The target is 5-formyltetrahydrofolate cyclo-ligase from Clostridium, an enzyme of folate metabolism.

Target sequence: MNIKEEKRQLRNETMKRIAELSKDYTLEADKKIYEKVINLKEYKEAKVIFCFVSTEDEINTRNIIENALGSGKRVGVPKCIGKGIMEVHEIKGYKSLKDGKYGILEPKDECPLIKSEEIDFAIIPCVSCNMEGYRLGYGGGFYDRYLEHATFTTAVICREKITCDYIPYDEHDVKIHKVITDR

Starting sequence of the 70-residue minibinder: MTKEELIEKLAERFGVESEEERANLEEAVDFLEDMADYDLDEILRTAKSREGFRRALEIASFGFGQPVKF

The predicted pose of the binder on its target:
């Protein structure tokens, strides 16, 4: 089995584990992760945060985004502009988002670009990760490509019950600086 | 195989008959190629059922705020 097929199999297995999580666990885990994130020195000192917009099945990032905006930080969210290529655009709240191509969320056209060199700290999604900072991503290569030359600190967030000791990786996979779980 | 051949195979497999549902299938296939780096053979192997196809869409939608649906 090649590494791409191994990753796809692990993604499918991980989604089954996610589906088995109780609502009580996910609510408590997300609260703990939120508290850890907003108390990180790197988060507190950041003036510009790059954060993903979570789906309902992912760890809640709405509270992180709202905390960042409410504390006077600039917040950037991803916008896909090509195959595996994304930009980061500044939002002022969830009203800055629209339905994009395929019905996924993206920043509205008037949302200004945030350049990679302006970003102080980023919160990175995963399907799963290990405690070393290797993540199982979604398969599109968007974050690995975006982060390849990034100079800012990165944190991946993952519910502890969804972490995996073994994450297949190759030379194209970017290691994340910090791993934040509800542990 | 061609994308049209894949769409025909999936449409038959899933019992897709309306033009609206077929257009949704085509868009979902495009999403997997564009956003999750699937090739057509991978999609065919993954999408053995509607459930398997929906799971692939759900995974590929992580980080994009709301899922692509079929």
């Amino acid at each position: 089995m090649n590494i791409k097929e191994e990753k796809r199999q692990l993604r499918n297995e991980t989604m089954k584990r996610i589906a088995e999580l109780s609502k009580d666990y996910t609510l408590e885990a997300d609260k703990k992760i939120y508290e850890k994130v907003i108390n990180l020195k790197e988060y507190k000192e950041a003036k510009v945060i790059f954060c993903f917009v979570s789906t309902e099945d992912e760890i809640n990032t709405r509270n992180i985004i709202e905390n960042a905006l409410g504390s006077g930080k600039r917040v950037g969210v991803p916008k896909c502009i090509g195959k595996g290529i994304m930009e980061v655009h500044e939002i002022k709240g969830y009203k800055s988002l629209k339905d994009g191509k395929y019905g996924i969320l993206e920043p509205k056209d008037e949302c200004p670009l945030i350049k990679s060199e302006e970003i102080d700290f980023a919160i990175i999604p995963c399907v799963s990760c290990n405690m070393e900072g290797y993540r199982l991503g979604y398969g599109g290569g968007f974050y690995d490509r975006y982060l390849e030359h990034a100079t800012f600190t990165t944190a991946v967030i993952c519910r502890e019950k969804i972490t995996c000791d073994y994450i297949p990786y190759d030379e194209h996979d970017v290691k994340i600086h910090k791993v934040i779980t509800d542990r | 195989m061609t994308k049209e051949e894949l769409i025909e195979k999936l449409a038959e497999r899933f019992g897709v008959e309306s033009e609206e549902e077929r257009a949704n299938l085509e868009e979902a296939v495009d999403f997997l190629e564009d956003m999750a780096d699937y090739d057509l053979d991978e999609i065919l192997r993954t999408a053995k059922s509607r459930e398997g196809f929906r799971r692939a869409l759900e995974i590929a939608s992580f980080g994009f705020g709301q899922p692509v649906k079929f």

The target's site combines a helical stretch (K4, R8, R11, M15), the region from D99 to L105, and nearby residues including V53, C80, Y138 and F142. The binder meets it mainly with helices 2 and 4 and its C-terminal loop. All structures and effects on binding come from computational prediction, not measurement. Each variant is compared with the baseline, the best design up to that point, and every swap is in the binder.

E27T with Q66R is predicted to be advantageous and becomes the baseline. T27 in helix 2 rests against target Y102, as the glutamate did. In the C-terminal loop, R66 turns a hydrogen bond with target D99 into a salt bridge and keeps the bond to the target's G103 backbone. The charge pair is the likelier cause, though neither swap is tested alone.

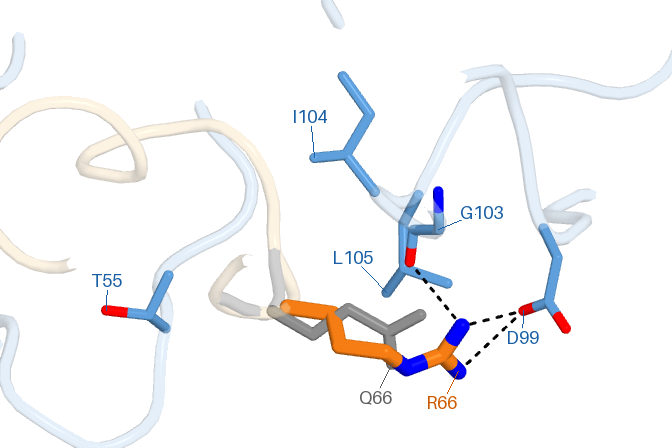
Q66R near target D99, G103 and L105, with the old side chain gray, the new one orange and target residues blue. Here and below, any dashes link polar atoms that lie close in one sampled model; a bond that most other predictions lack is treated as absent in the text.

R66W is expected to reduce affinity sharply. Tryptophan lies against target G103 and I104 but cannot pair with D99, and binder F64 loses its backbone bond to target L105. Aromatic bulk seems a poor substitute for charge here.

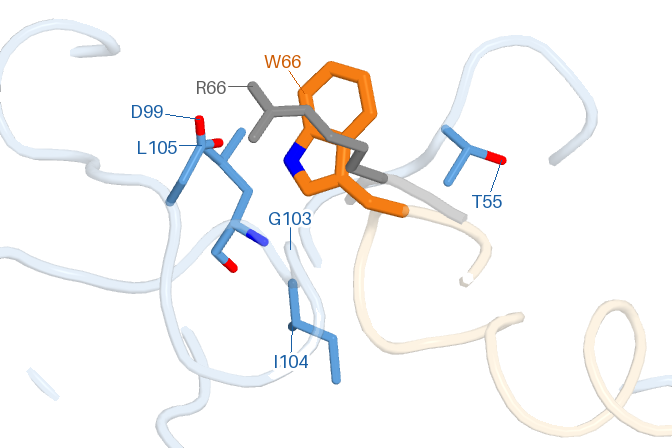
R66W beside target D99, G103 and I104.

Combining F31L and F64H is predicted to destabilize the complex. L31 in helix 2 still contacts target Y102. In the loop, H64 retains target I104 but loses C80, Y138 and F142, suggesting that a smaller, more polar ring fills this hydrophobic pocket poorly.

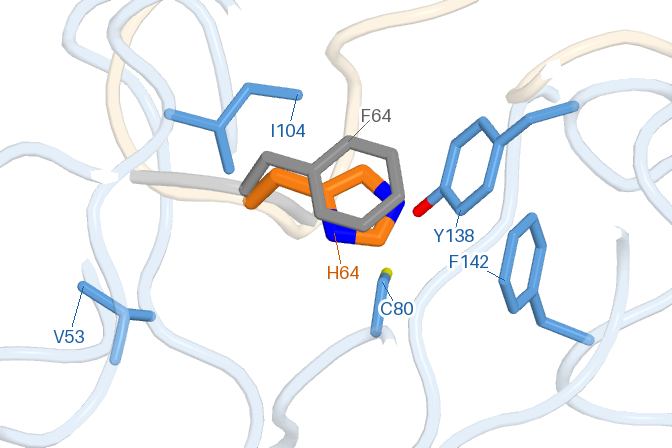
F64H with target C80, I104, Y138 and F142.

R66Y is predicted to be damaging. The tyrosine only grazes target Y102, giving up the arginine's contacts with D99, G103 and L105. As with tryptophan, the missing salt bridge is a plausible cause.

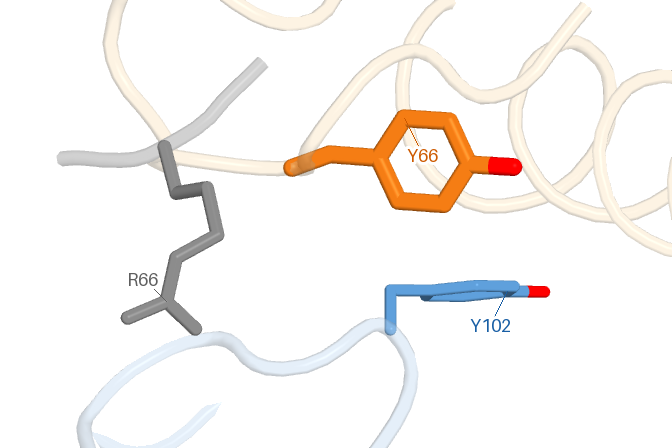
R66Y near target Y102, with the old binder overlaid on the new pose.

Together, F31V and D37Q are expected to reduce affinity. V31 stays against target Y102. In the loop after helix 2, Q37 bonds to the target's G140 backbone but forfeits the aspartate's salt bridges with K4 and K83. Binder D34 also separates from target K101, and either swap could be responsible for the outcome.

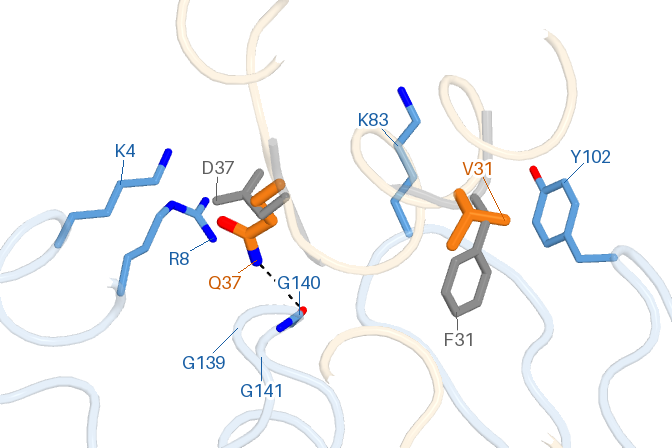
D37Q and F31V with target K4, R8, K83, Y102 and G140.

D30V plus F62N is predicted to destabilize the complex. V30 in helix 2 preserves contact with target Y102, whereas N62, just past helix 4, no longer reaches target M15 or V127. Losing the ring's nonpolar contacts probably matters more, although the swaps are not separated.

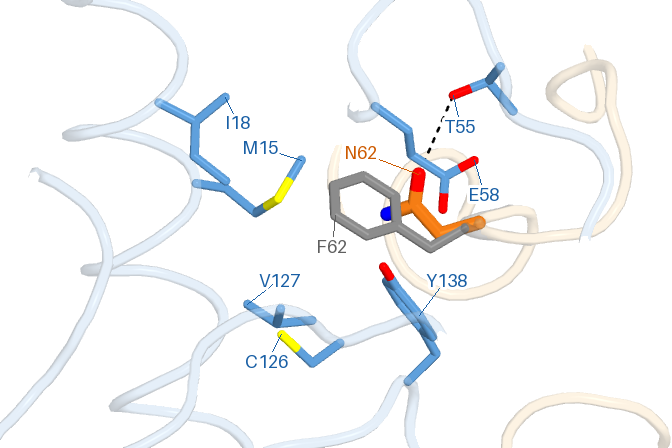
F62N among target M15, E58, V127 and Y138.

F64W is expected to enhance affinity and is carried forward. The indole keeps contact with target C80, I104 and F142 and extends to P78, K79 and M86, while the backbone bond to L105 survives. Fuller occupation of the pocket appears to outweigh polar contacts lost elsewhere, including the salt bridge from binder D34 to target K101.

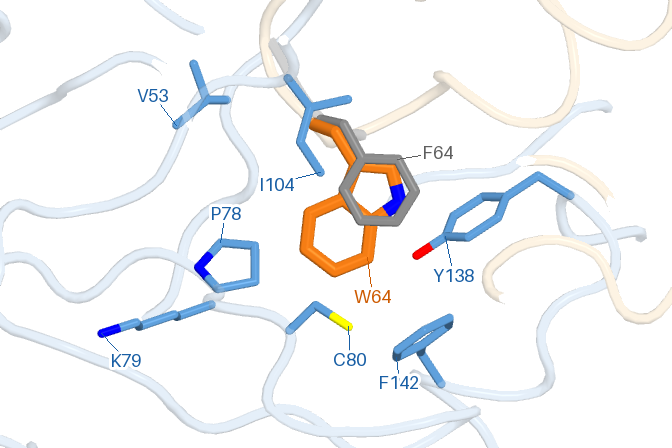
F64W with target P78, K79, C80, I104 and F142.

A36M, at the end of helix 2, is predicted to be damaging. The alanine's backbone bond to target R8 disappears, and methionine merely brushes target K83 and Y138 through G140. Binder D37 also loses its bonds to target R8 and K83, so the longer side chain may displace this turn.

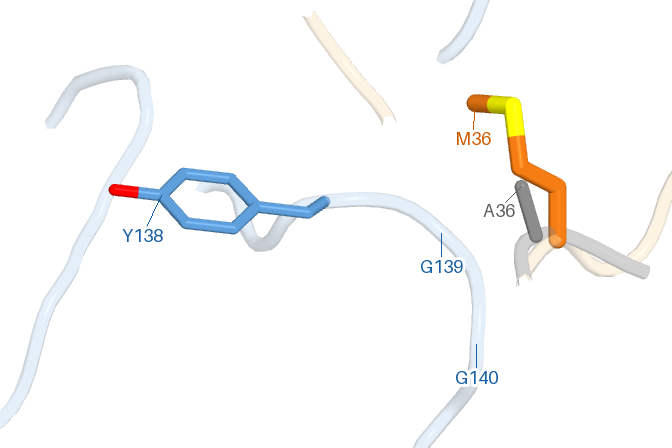
A36M next to target Y138, G139 and G140.

The helix 4 pair G52D and E58K is predicted to stabilize the complex and enters the baseline. Position 52 has no persistent target contact before or after. K58 keeps the contact with target M15 and removes a negative charge from beside target D57. Relief of that repulsion is a reasonable explanation, but an indirect effect of binder D52 remains possible.

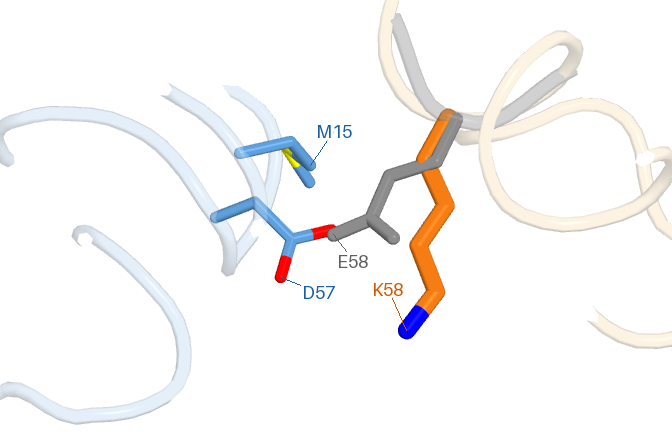
E58K alongside target M15 and D57.

G65N is expected to reduce affinity greatly. The asparagine keeps this loop position's backbone bond to target V53 and adds contacts with V53 and L105. However, neighboring binder W64 loses the backbone bonds it makes to both in the baseline. Glycine's small size and flexibility probably let the loop seat properly.

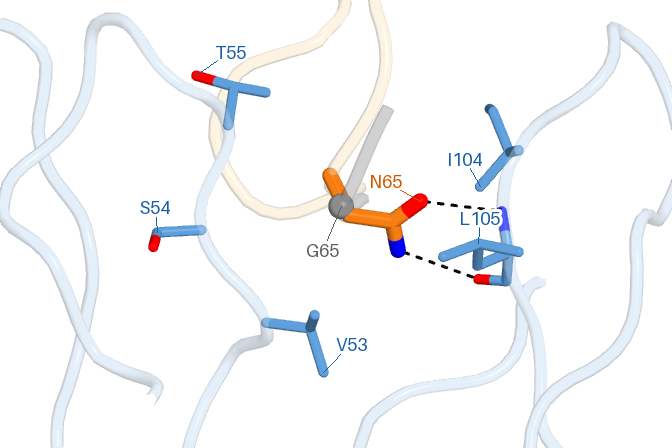
G65N with target V53, T55 and L105.

A60V with W64M is predicted to be severely damaging. Position 60 in helix 4 only skims target Y138 with either side chain. M64 holds target I104 and the L105 backbone but abandons P78, K79, C80, M86, Y138 and F142. The vacated pocket is the likely cause, consistent with the single swap F64W.

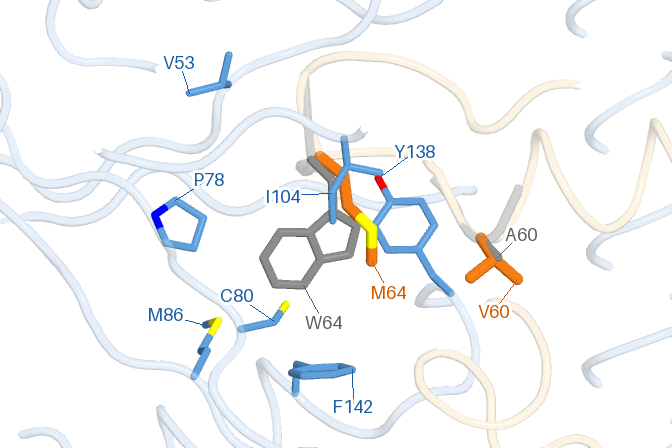
W64M and A60V with target P78, C80, M86, I104, Y138 and F142.

I59A in helix 4 is predicted to be tolerated, with essentially no change, and the baseline stands. Alanine still touches target M15 but not R11 or Y138. These contacts may contribute little, or a new hydrogen bond from binder R55 to target N12 may compensate.

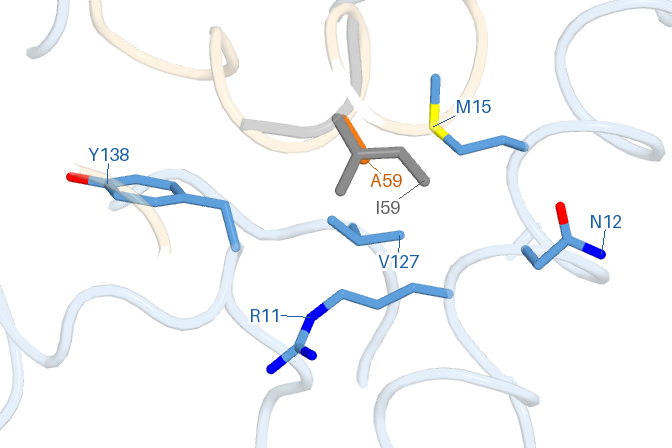
I59A near target R11, M15 and Y138.

R66K is expected to leave affinity about the same, so arginine stays. Lysine keeps the salt bridge with target D99 and the contact with L105, but not the bond to G103. Set against the aromatic swaps, this points to positive charge as the important feature.

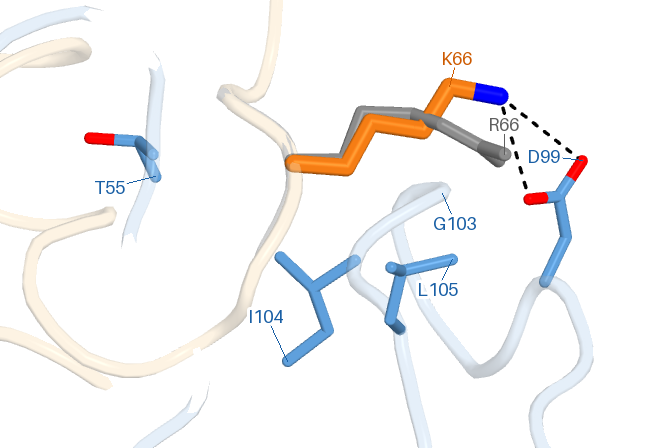
R66K with target D99, G103 and L105.

Pairing F31R with R45V is predicted to destabilize the complex strongly. R31 bonds to the backbone of target Y102 but leaves I104, and V45 in helix 3 loses a faint contact with target E5. Binder D34, R66 and V68 also lose contacts along target K101 to G103. A charge may be unsuited to the nonpolar surface around position 31, though R45V could contribute.

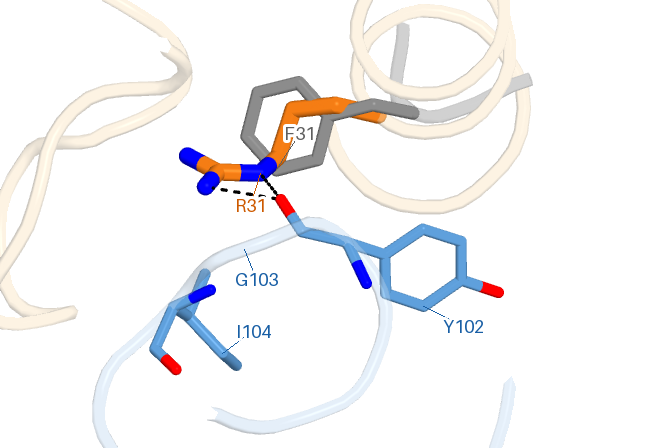
F31R beside target Y102, G103 and I104.

A36R and Y38R are together expected to reduce affinity. R36 loses the backbone bond to target R8 and brings positive charge close to R8 and R11. In the following loop, R38 gives up the tyrosine's packing against R8 and only grazes target K83. Repulsion may add to the crowding suggested by A36M.

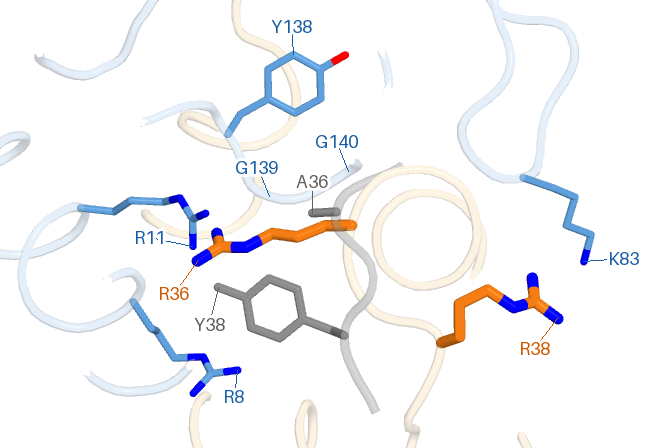
A36R and Y38R with target R8, R11, K83 and G139.

D37N with E42V is predicted to be tolerated, with no clear gain, and is not adopted. N37 trades its salt bridges for hydrogen bonds to target K83 and the G139 and G140 backbone. V42 in helix 3 lies against target R8 instead of pairing with K4 and R8. These charge pairs therefore appear replaceable.

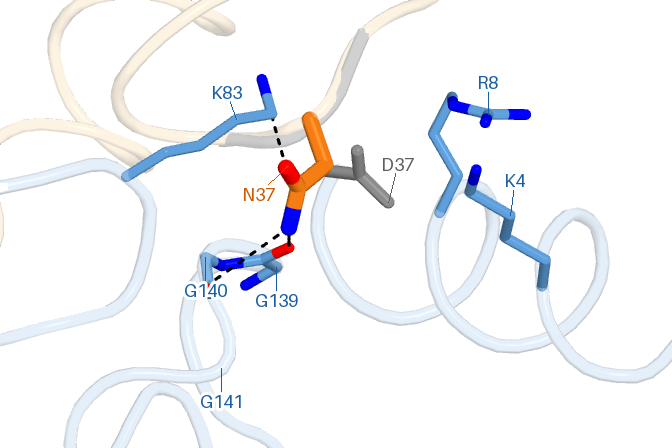
D37N among target K4, K83, G139 and G140.

F31L combined with D37E is predicted to be damaging. L31 keeps target Y102 but loses I104. Despite its unchanged charge, E37 forms no salt bridge with target K4 or K83 and rests on G140. Both glutamate and glutamine may be too long here, but each comes with a swap at position 31.

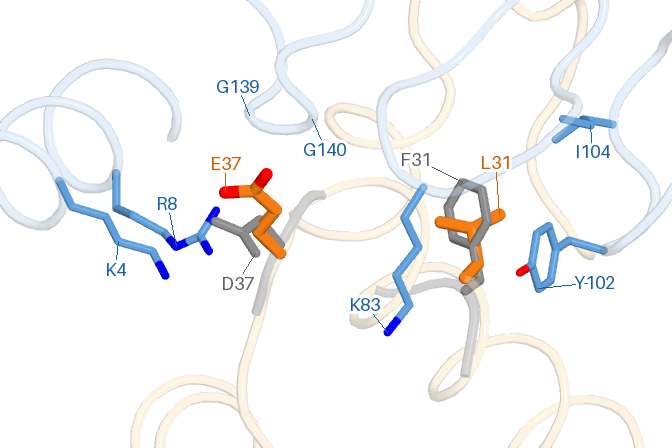
D37E and F31L with target K4, K83, Y102, I104 and G140.

F31Y plus E42N is expected to reduce affinity. Y31 preserves contact with target Y102 and I104, while N42 replaces the salt bridges to target K4 and R8 with a hydrogen bond to R8. Binder A36 and D37 lose their backbone bonds to R8. Since similar losses are tolerated with D37N and E42V, the contacts do not clearly explain this result.

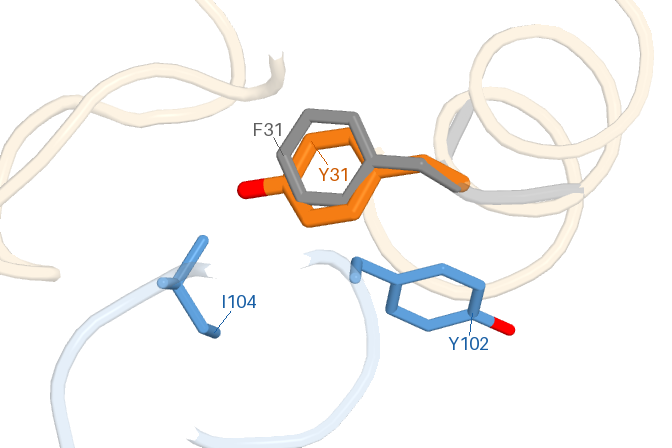
F31Y next to target Y102 and I104.

The best design overall carries E27T, G52D, E58K, F64W and Q66R. It is predicted to bind far better than the starting design, and its interface is modelled with confidence.

Final sequence: MTKEELIEKLAERFGVESEEERANLETAVDFLEDMADYDLDEILRTAKSREDFRRALKIASFGWGRPVKF

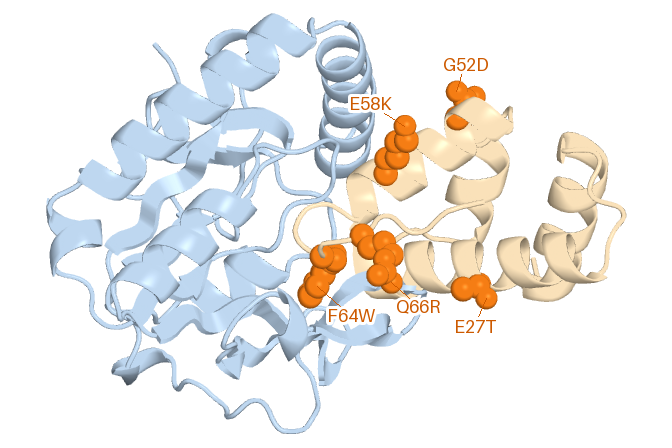
The final complex, with the target pale blue, the binder pale orange and side chains that differ from the start shown as orange spheres.

Against this target, the predictions most clearly favor a well-fitted C-terminal loop. They favor tryptophan at binder position 64 to fill the pocket around target C80, M86, I104 and F142, and glycine at 65 to preserve the backbone pairing with target V53 and L105. At 66 they favor arginine or lysine, facing target D99, over an aromatic residue. Evidence from paired swaps, which is less certain, supports phenylalanine at 31 against target Y102 and I104, phenylalanine at 62 against target M15 and V127, and lysine rather than glutamate at 58 near target D57.

Near the target's basic helix, the predictions favor a small residue at binder position 36 and possibly a short polar one at 37. They argue against bulk at 36 and against added positive charge beside target R8 and R11. The large side chain at binder position 59 and the salt bridges from 37 and 42 appear more open to change.